Researcher: What is the starting design, and how does it sit on its target, an SRPBCC family protein from Methanosarcinales?

Target: MPESQIEFEVKAPIESVWGLMADPEMSTHCIPGLLSCEITGPNTNLWVMEFQIGPIIKRIEMRSTTVELDPPYHGKWVGKAKGIRMSGEIDLRENTNSSTSVSYKLTLKPKSIFLLSMLSFIEEKLKRDVKQYAENVKYHVEKNI

Starting minibinder, 70 residues: MSSELLELLERNPRAFFEHFRDIRRFEEMLVEYLMEERGLSEAEARREVRRIRRGFPEEMARSFRAWLED

Folding the sequences together gives this model.
Amino acid sequence: MPESQIEFEVKAPIESVWGLMADPEMSTHCIPGLLSCEITGPNTNLWVMEFQIGPIIKRIEMRSTTVELDPPYHGKWVGKAKGIRMSGEIDLRENTNSSTSVSYKLTLKPKSIFLLSMLSFIEEKLKRDVKQYAENVKYHVEKNI
Amino acid sequence: MSSELLELLERNPRAFFEHFRDIRRFEEMLVEYLMEERGLSEAEARREVRRIRRGFPEEMARSFRAWLED
Repeated sequence: MPESQIEFEVKAPIESVWGLMADPEMSTHCIPGLLSCEITGPNTNLWVMEFQIGPIIKRIEMRSTTVELDPPYHGKWVGKAKGIRMSGEIDLRENTNSSTSVSYKLTLKPKSIFLLSMLSFIEEKLKRDVKQYAENVKYHVEKNI
Repeated sequence: MSSELLELLERNPRAFFEHFRDIRRFEEMLVEYLMEERGLSEAEARREVRRIRRGFPEEMARSFRAWLED
């Protein structure tokens, strides 16, 4: 199953990092291609996103559900869109009162024959997306400290 | 853009898909997909993969158009 993971440091308290990462509205600033996030229930959101694999760009709607939540340490979401099942998993560990280690893992299971044929592009996308997410989170958290 | 890719895919599906890589990995994941999504046995899935491979450009074009709908 296609997946990518990144580990990075944010120079901020764990509560600050968690507060940003757990905020559905801040997701539009951090998740690459996410155009909007609508809260649809206590643990559900509707994501409108620009989904790019290789030369193909498509606007998709993904229903996201939070399935694991242990503040301020752990969160996991699963997402469903046409032909796509995704998940994201976040783990935080306090280094100091001003430094947090973050692990972010992103998975995508293709649910169409076409997308299965695009595996190398999907893997490249996941690698790029976790890197961009890490840069975005670090930027937004640290600029407010 | 997506509309230009749709036109190329419809006009020359073989040329569009010639550049796919990792054919072995694709075929193994396709076996798993067919078993999960269509309820095929492994033997049935492997036969279907061989059928899909023979008509690969057309099957991929159909799947691509279906994915783009709505």

Modeller: The model cannot place it on the target with any confidence. All structures and shifts in binding discussed here are computed, not measured.

Researcher: Each step is compared with the current lead, initially this design. What does F56->H in binder helix 5 do?

Modeller: Predicted affinity falls. Histidine is more polar than phenylalanine, but neither design has a reliable pose, so contacts cannot explain the loss.

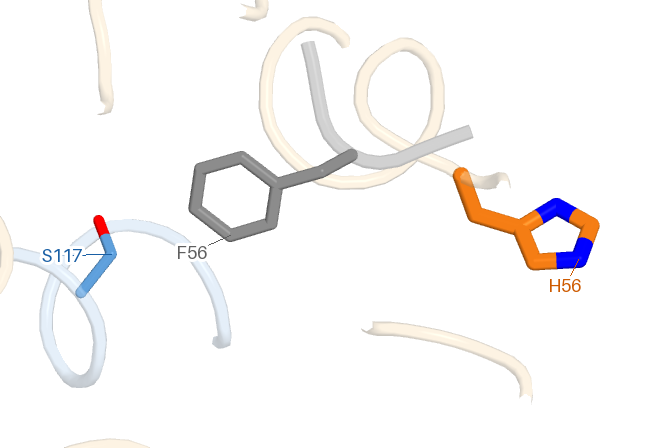
F56->H near target S117, with the old side chain gray, the new one orange and target residues blue. In every panel, a dashed line is a polar contact in that particular model; only those that persist from model to model count as bonds in the text.

Researcher: And L5->A in helix 1?

Modeller: Predicted binding is about the same. With the shorter side chain the binder's placement is still uncertain, and leucine stays.

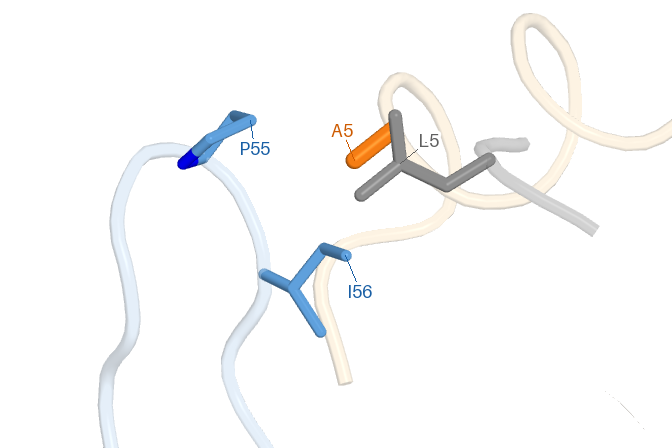
L5->A with target P55 and I56.

Researcher: What about R24->K in helix 3?

Modeller: Predicted affinity hardly moves. The swap preserves the positive charge, leaves the pose unresolved and is not kept.

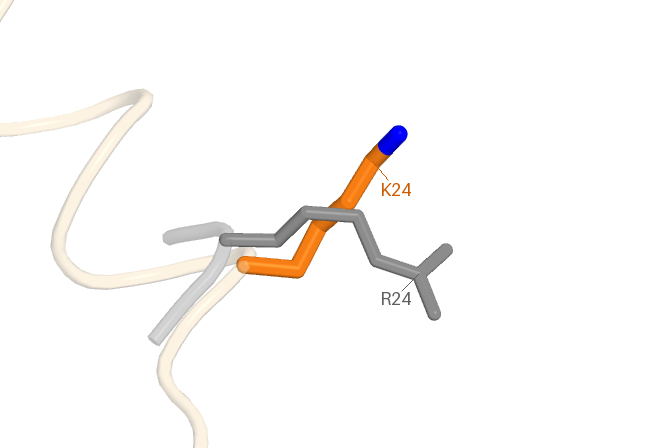
R24->K, with no target residue close enough to draw.

Researcher: Y33->R, in the same helix?

Modeller: That is computed to be unfavorable. An aromatic ring gives way to a flexible, charged chain, though there are no dependable contacts to interpret.

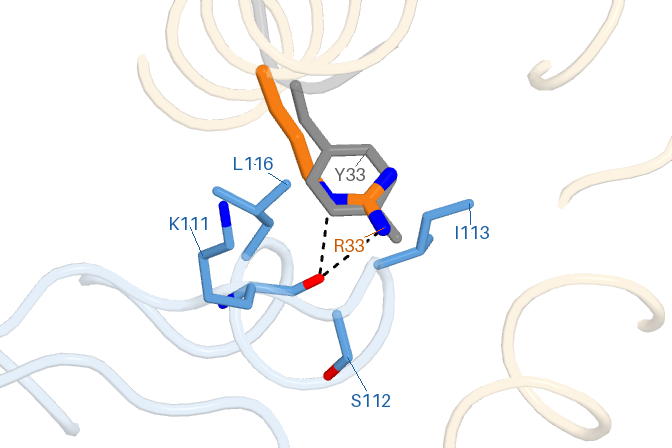
Y33->R with target K111, S112, I113 and L116.

Researcher: How does L5->A/F20->Y/F64->Y fare, across helices 1, 2 and 5?

Modeller: Predicted binding is essentially unchanged. Trimming the leucine and adding a hydroxyl to each ring yields no clear pose, so the starting design remains the current lead.

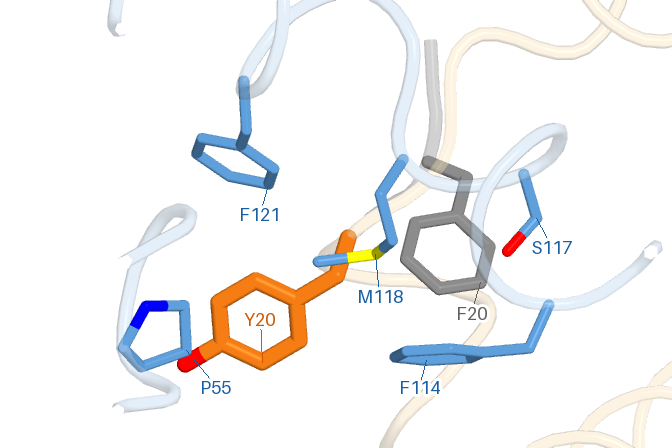
F20->Y with target P55, F114, S117, M118 and F121.

Researcher: And I23->R/R24->K/F64->Y, in helices 3 and 5?

Modeller: The modelled interface improves, and this becomes the current lead. The binder now has a credible pose, with its Y64 against target F114, a pairing that suits two aromatic rings. Binder R23 and K24 make no consistent target contact. Y64 cannot take the credit alone, since the mutations come together and it also appears in the preceding neutral step. Replacing a hydrophobic isoleucine with arginine might help indirectly.

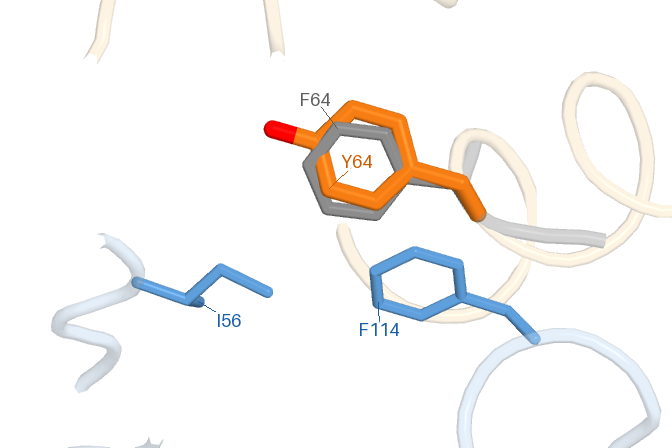
F64->Y with target I56 and F114.

Researcher: On that background, what does L6->K in helix 1 do?

Modeller: Predicted affinity rises sharply, and the mutation is carried forward. The leucine rests on target I56, whereas the lysine lies against target P55. Elsewhere, binder L9 gains target I56, binder F17 gains target F114, and binder L30 gains target I113. In exchange, binder R25 and M60 lose their packing on target L119 and S117 respectively, and binder S63 loses a hydrogen bond to the backbone of target I113. The benefit may come from the whole binder settling differently on these hydrophobic residues.

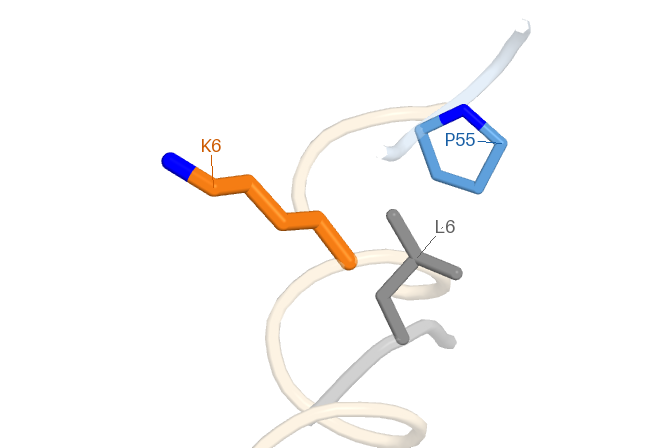
L6->K with target P55, the old binder laid onto the new pose.

Researcher: What about L30->K/Y64->H/D70->N, in helix 3, helix 5 and the tail?

Modeller: The design is far less likely to bind, by the model, and loses its defined pose. In the current lead, L30 covers target I113 and L116, binder Y64 meets target F114, and binder D70 only grazes target K58 and K82. Putting charged or polar groups on hydrophobic patches is a plausible cause, but no single mutation is isolated.

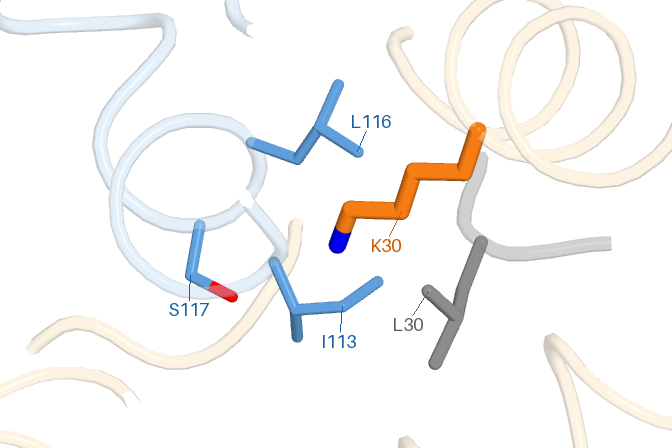
L30->K with target I113, L116 and S117.

Researcher: How does L5->A behave in the current lead?

Modeller: Predicted binding is weaker. Binder L5 sits against target P55, and alanine cannot maintain that contact. A mutation that is neutral in the starting design now has a cost, probably because there is packing to lose.

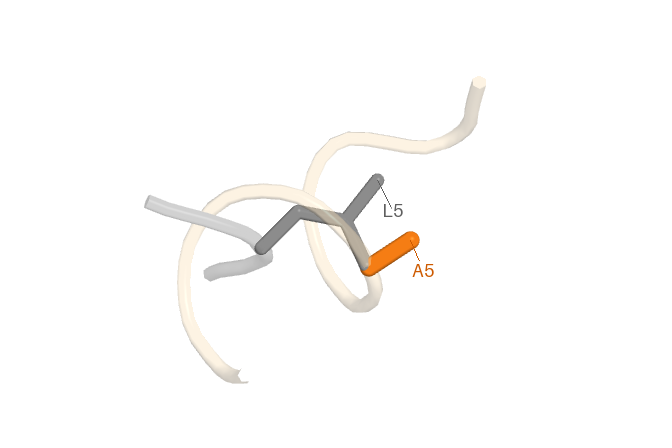
L5->A, the old binder laid onto the new pose, with no target residue near enough to draw.

Researcher: And F20->Y by itself, in helix 2?

Modeller: The modelled interface deteriorates severely. Phenylalanine presses against target S117, while tyrosine only brushes it, and a new contact between binder F26 and target I113 does not compensate. The added hydroxyl may be hard to accommodate without shifting the helices.

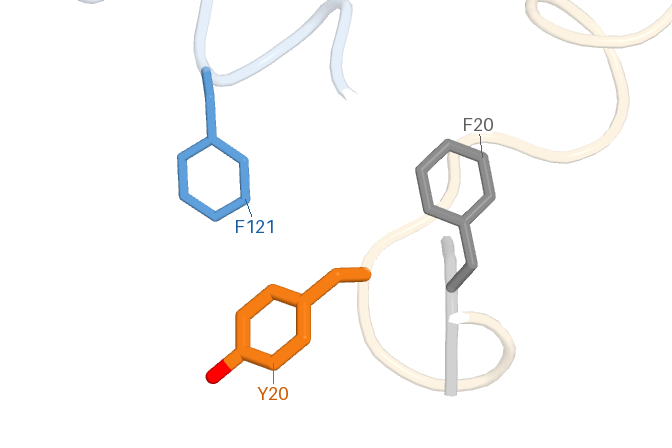
F20->Y with target F121, the old binder laid onto the new pose.

Researcher: What does L5->F do?

Modeller: Predicted affinity drops. Both side chains contact target P55, so the contacts alone do not explain it. Since alanine also loses here, leucine's size and shape may fit better than either alternative.

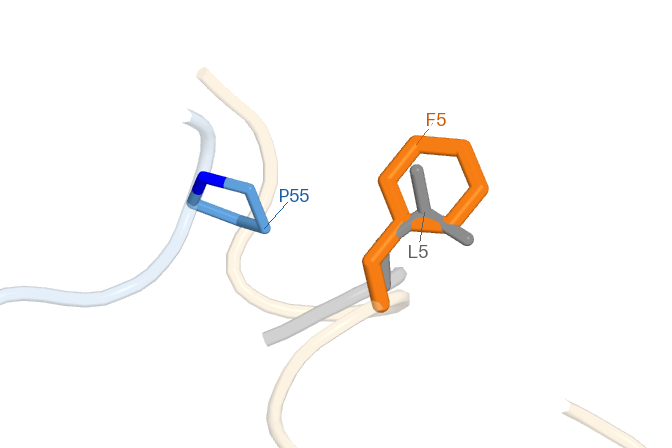
L5->F with target P55.

Researcher: R38->Q, in helix 3?

Modeller: It is computed to be strongly unfavorable, and the pose becomes uncertain. Binder R38 has only a glancing contact with target I113, too little to explain that. Its charge might support the binder's own fold.

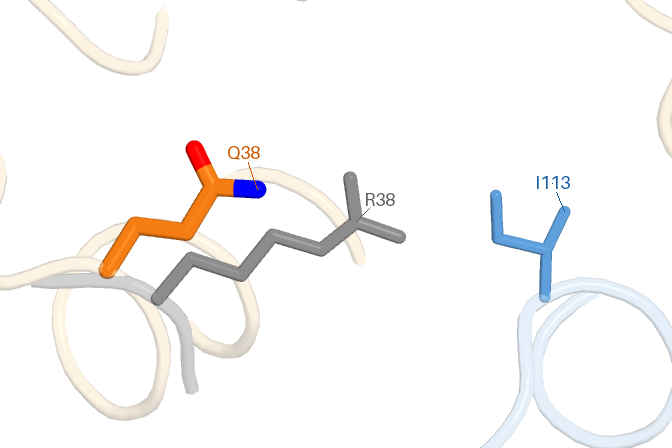
R38->Q with target I113.

Researcher: And its neighbor, E37->Q?

Modeller: Predicted binding weakens. Binder E37 forms salt bridges with target K109 and K111. Glutamine still lies against K111 and hydrogen-bonds to it, but being neutral it forms neither bridge. That suggests these lysines favor a negative partner.

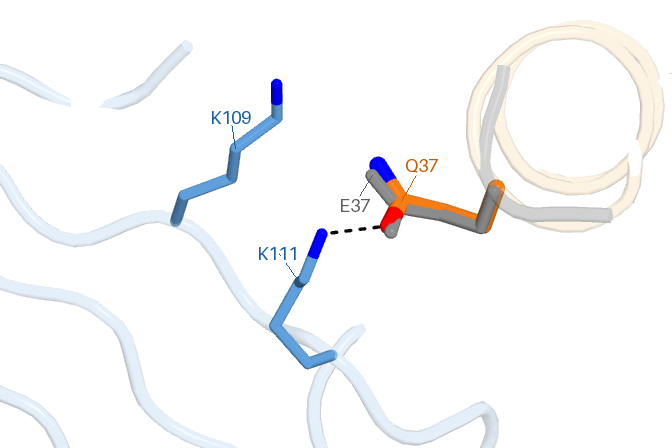
E37->Q with target K109 and K111.

Researcher: What about R21->G, in the loop between helices 2 and 3?

Modeller: Predicted binding is stronger, making this the current lead. The arginine has no lasting target contact, and glycine just skims target S117. Next door, however, binder D22 gains a backbone-to-backbone hydrogen bond with that serine. Binder F16 also picks up target P55, and binder R25 regains target L119. Binder K6 and F20 lose their packing on target P55 and S117 respectively, and binder E37 loses its bridge to target K109. Glycine permits backbone angles that other residues resist, which may let the loop approach the target.

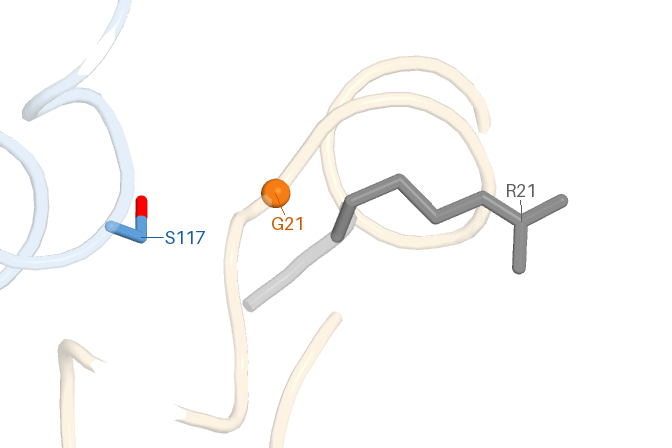
R21->G with target S117, the old binder laid onto the new pose.

Researcher: How does M29->L in helix 3 fare?

Modeller: The modelled interface deteriorates. Methionine spans target L116 and L119, while leucine reaches only L119, although binder S63 gains a hydrogen bond to target S112. The longer, unbranched side chain seems better suited to covering both target leucines.

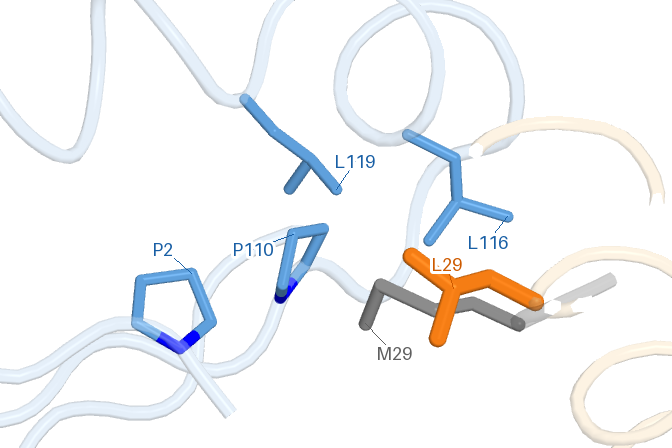
M29->L with target P2, P110, L116 and L119.

Researcher: And D22->A/R25->Q/L30->R, in the loop and helix 3?

Modeller: Predicted affinity falls steeply, and no trustworthy pose remains. In the current lead, D22 bonds through its backbone to target S117, binder R25 lies on target L119 and forms a salt bridge with target E123, and binder L30 covers target I113 and L116. Alanine could in principle keep a backbone bond, but glutamine cannot keep the bridge, and arginine brings charge to a hydrophobic patch. Both steps that put a charge at position 30 fare badly, though each includes other mutations.

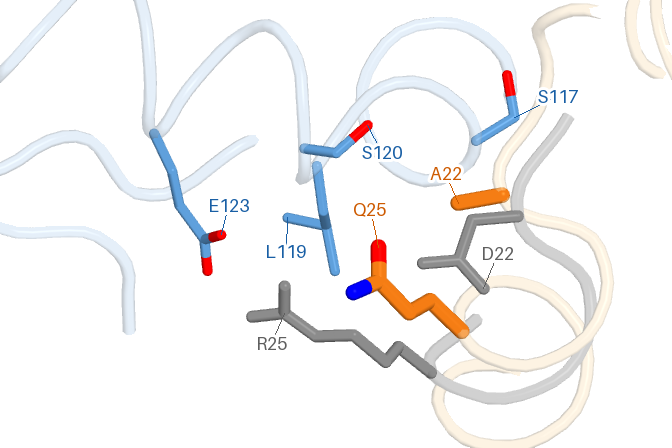
D22->A/R25->Q with target S117, L119, S120 and E123.

Researcher: Which design is best overall?

Modeller: The one carrying L6->K/R21->G/I23->R/R24->K/F64->Y. Its predicted binding is far stronger than the starting design's, and its interface is modelled with confidence.

Final sequence: MSSELKELLERNPRAFFEHFGDRKRFEEMLVEYLMEERGLSEAEARREVRRIRRGFPEEMARSYRAWLED

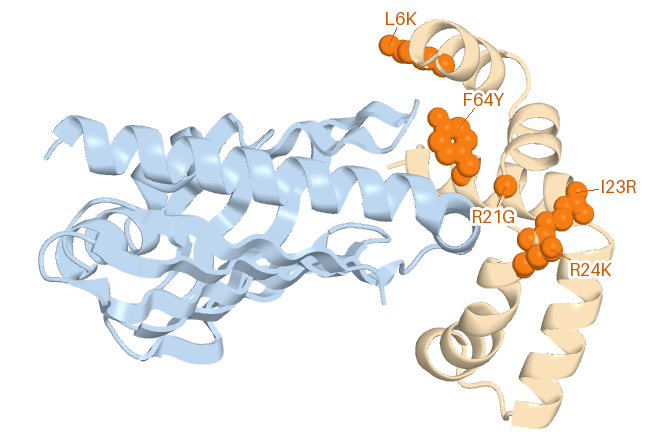
The whole final complex, with the target pale blue, the binder pale orange and side chains that differ from the start as orange spheres.

Researcher: So what does this target want from a binder?

Modeller: The predictions favor broad hydrophobic cover of the target's helical stretch from I113 to L119, together with its P55 and I56. Binder F26, M29, L30 and Y33 gather around target L116, with a flexible methionine preferred to leucine at 29. Binder F17, M60, Y64 and W67 surround target F114, while binder L5, L9 and F16 cover target P55. Several of these roles rest on the modelled structure alone.

Around that core, the model favors complementary charges: binder E36 and E37 by the target's K109 and K111 patch, binder R25 by target E123, and binder D70 by target K58. Hydrogen bonds to the target's backbone come from binder D22, Y33, S63 and W67. Lysine at binder position 6 and glycine at 21 are also favored, apparently through their effect on the pose.

The predictions argue against alanine or phenylalanine at binder position 5, tyrosine at 20, arginine at 33, histidine at 56 and glutamine at 37 or 38. Less certainly, they also argue against a positive charge at 30, where leucine meets the target's hydrophobic surface.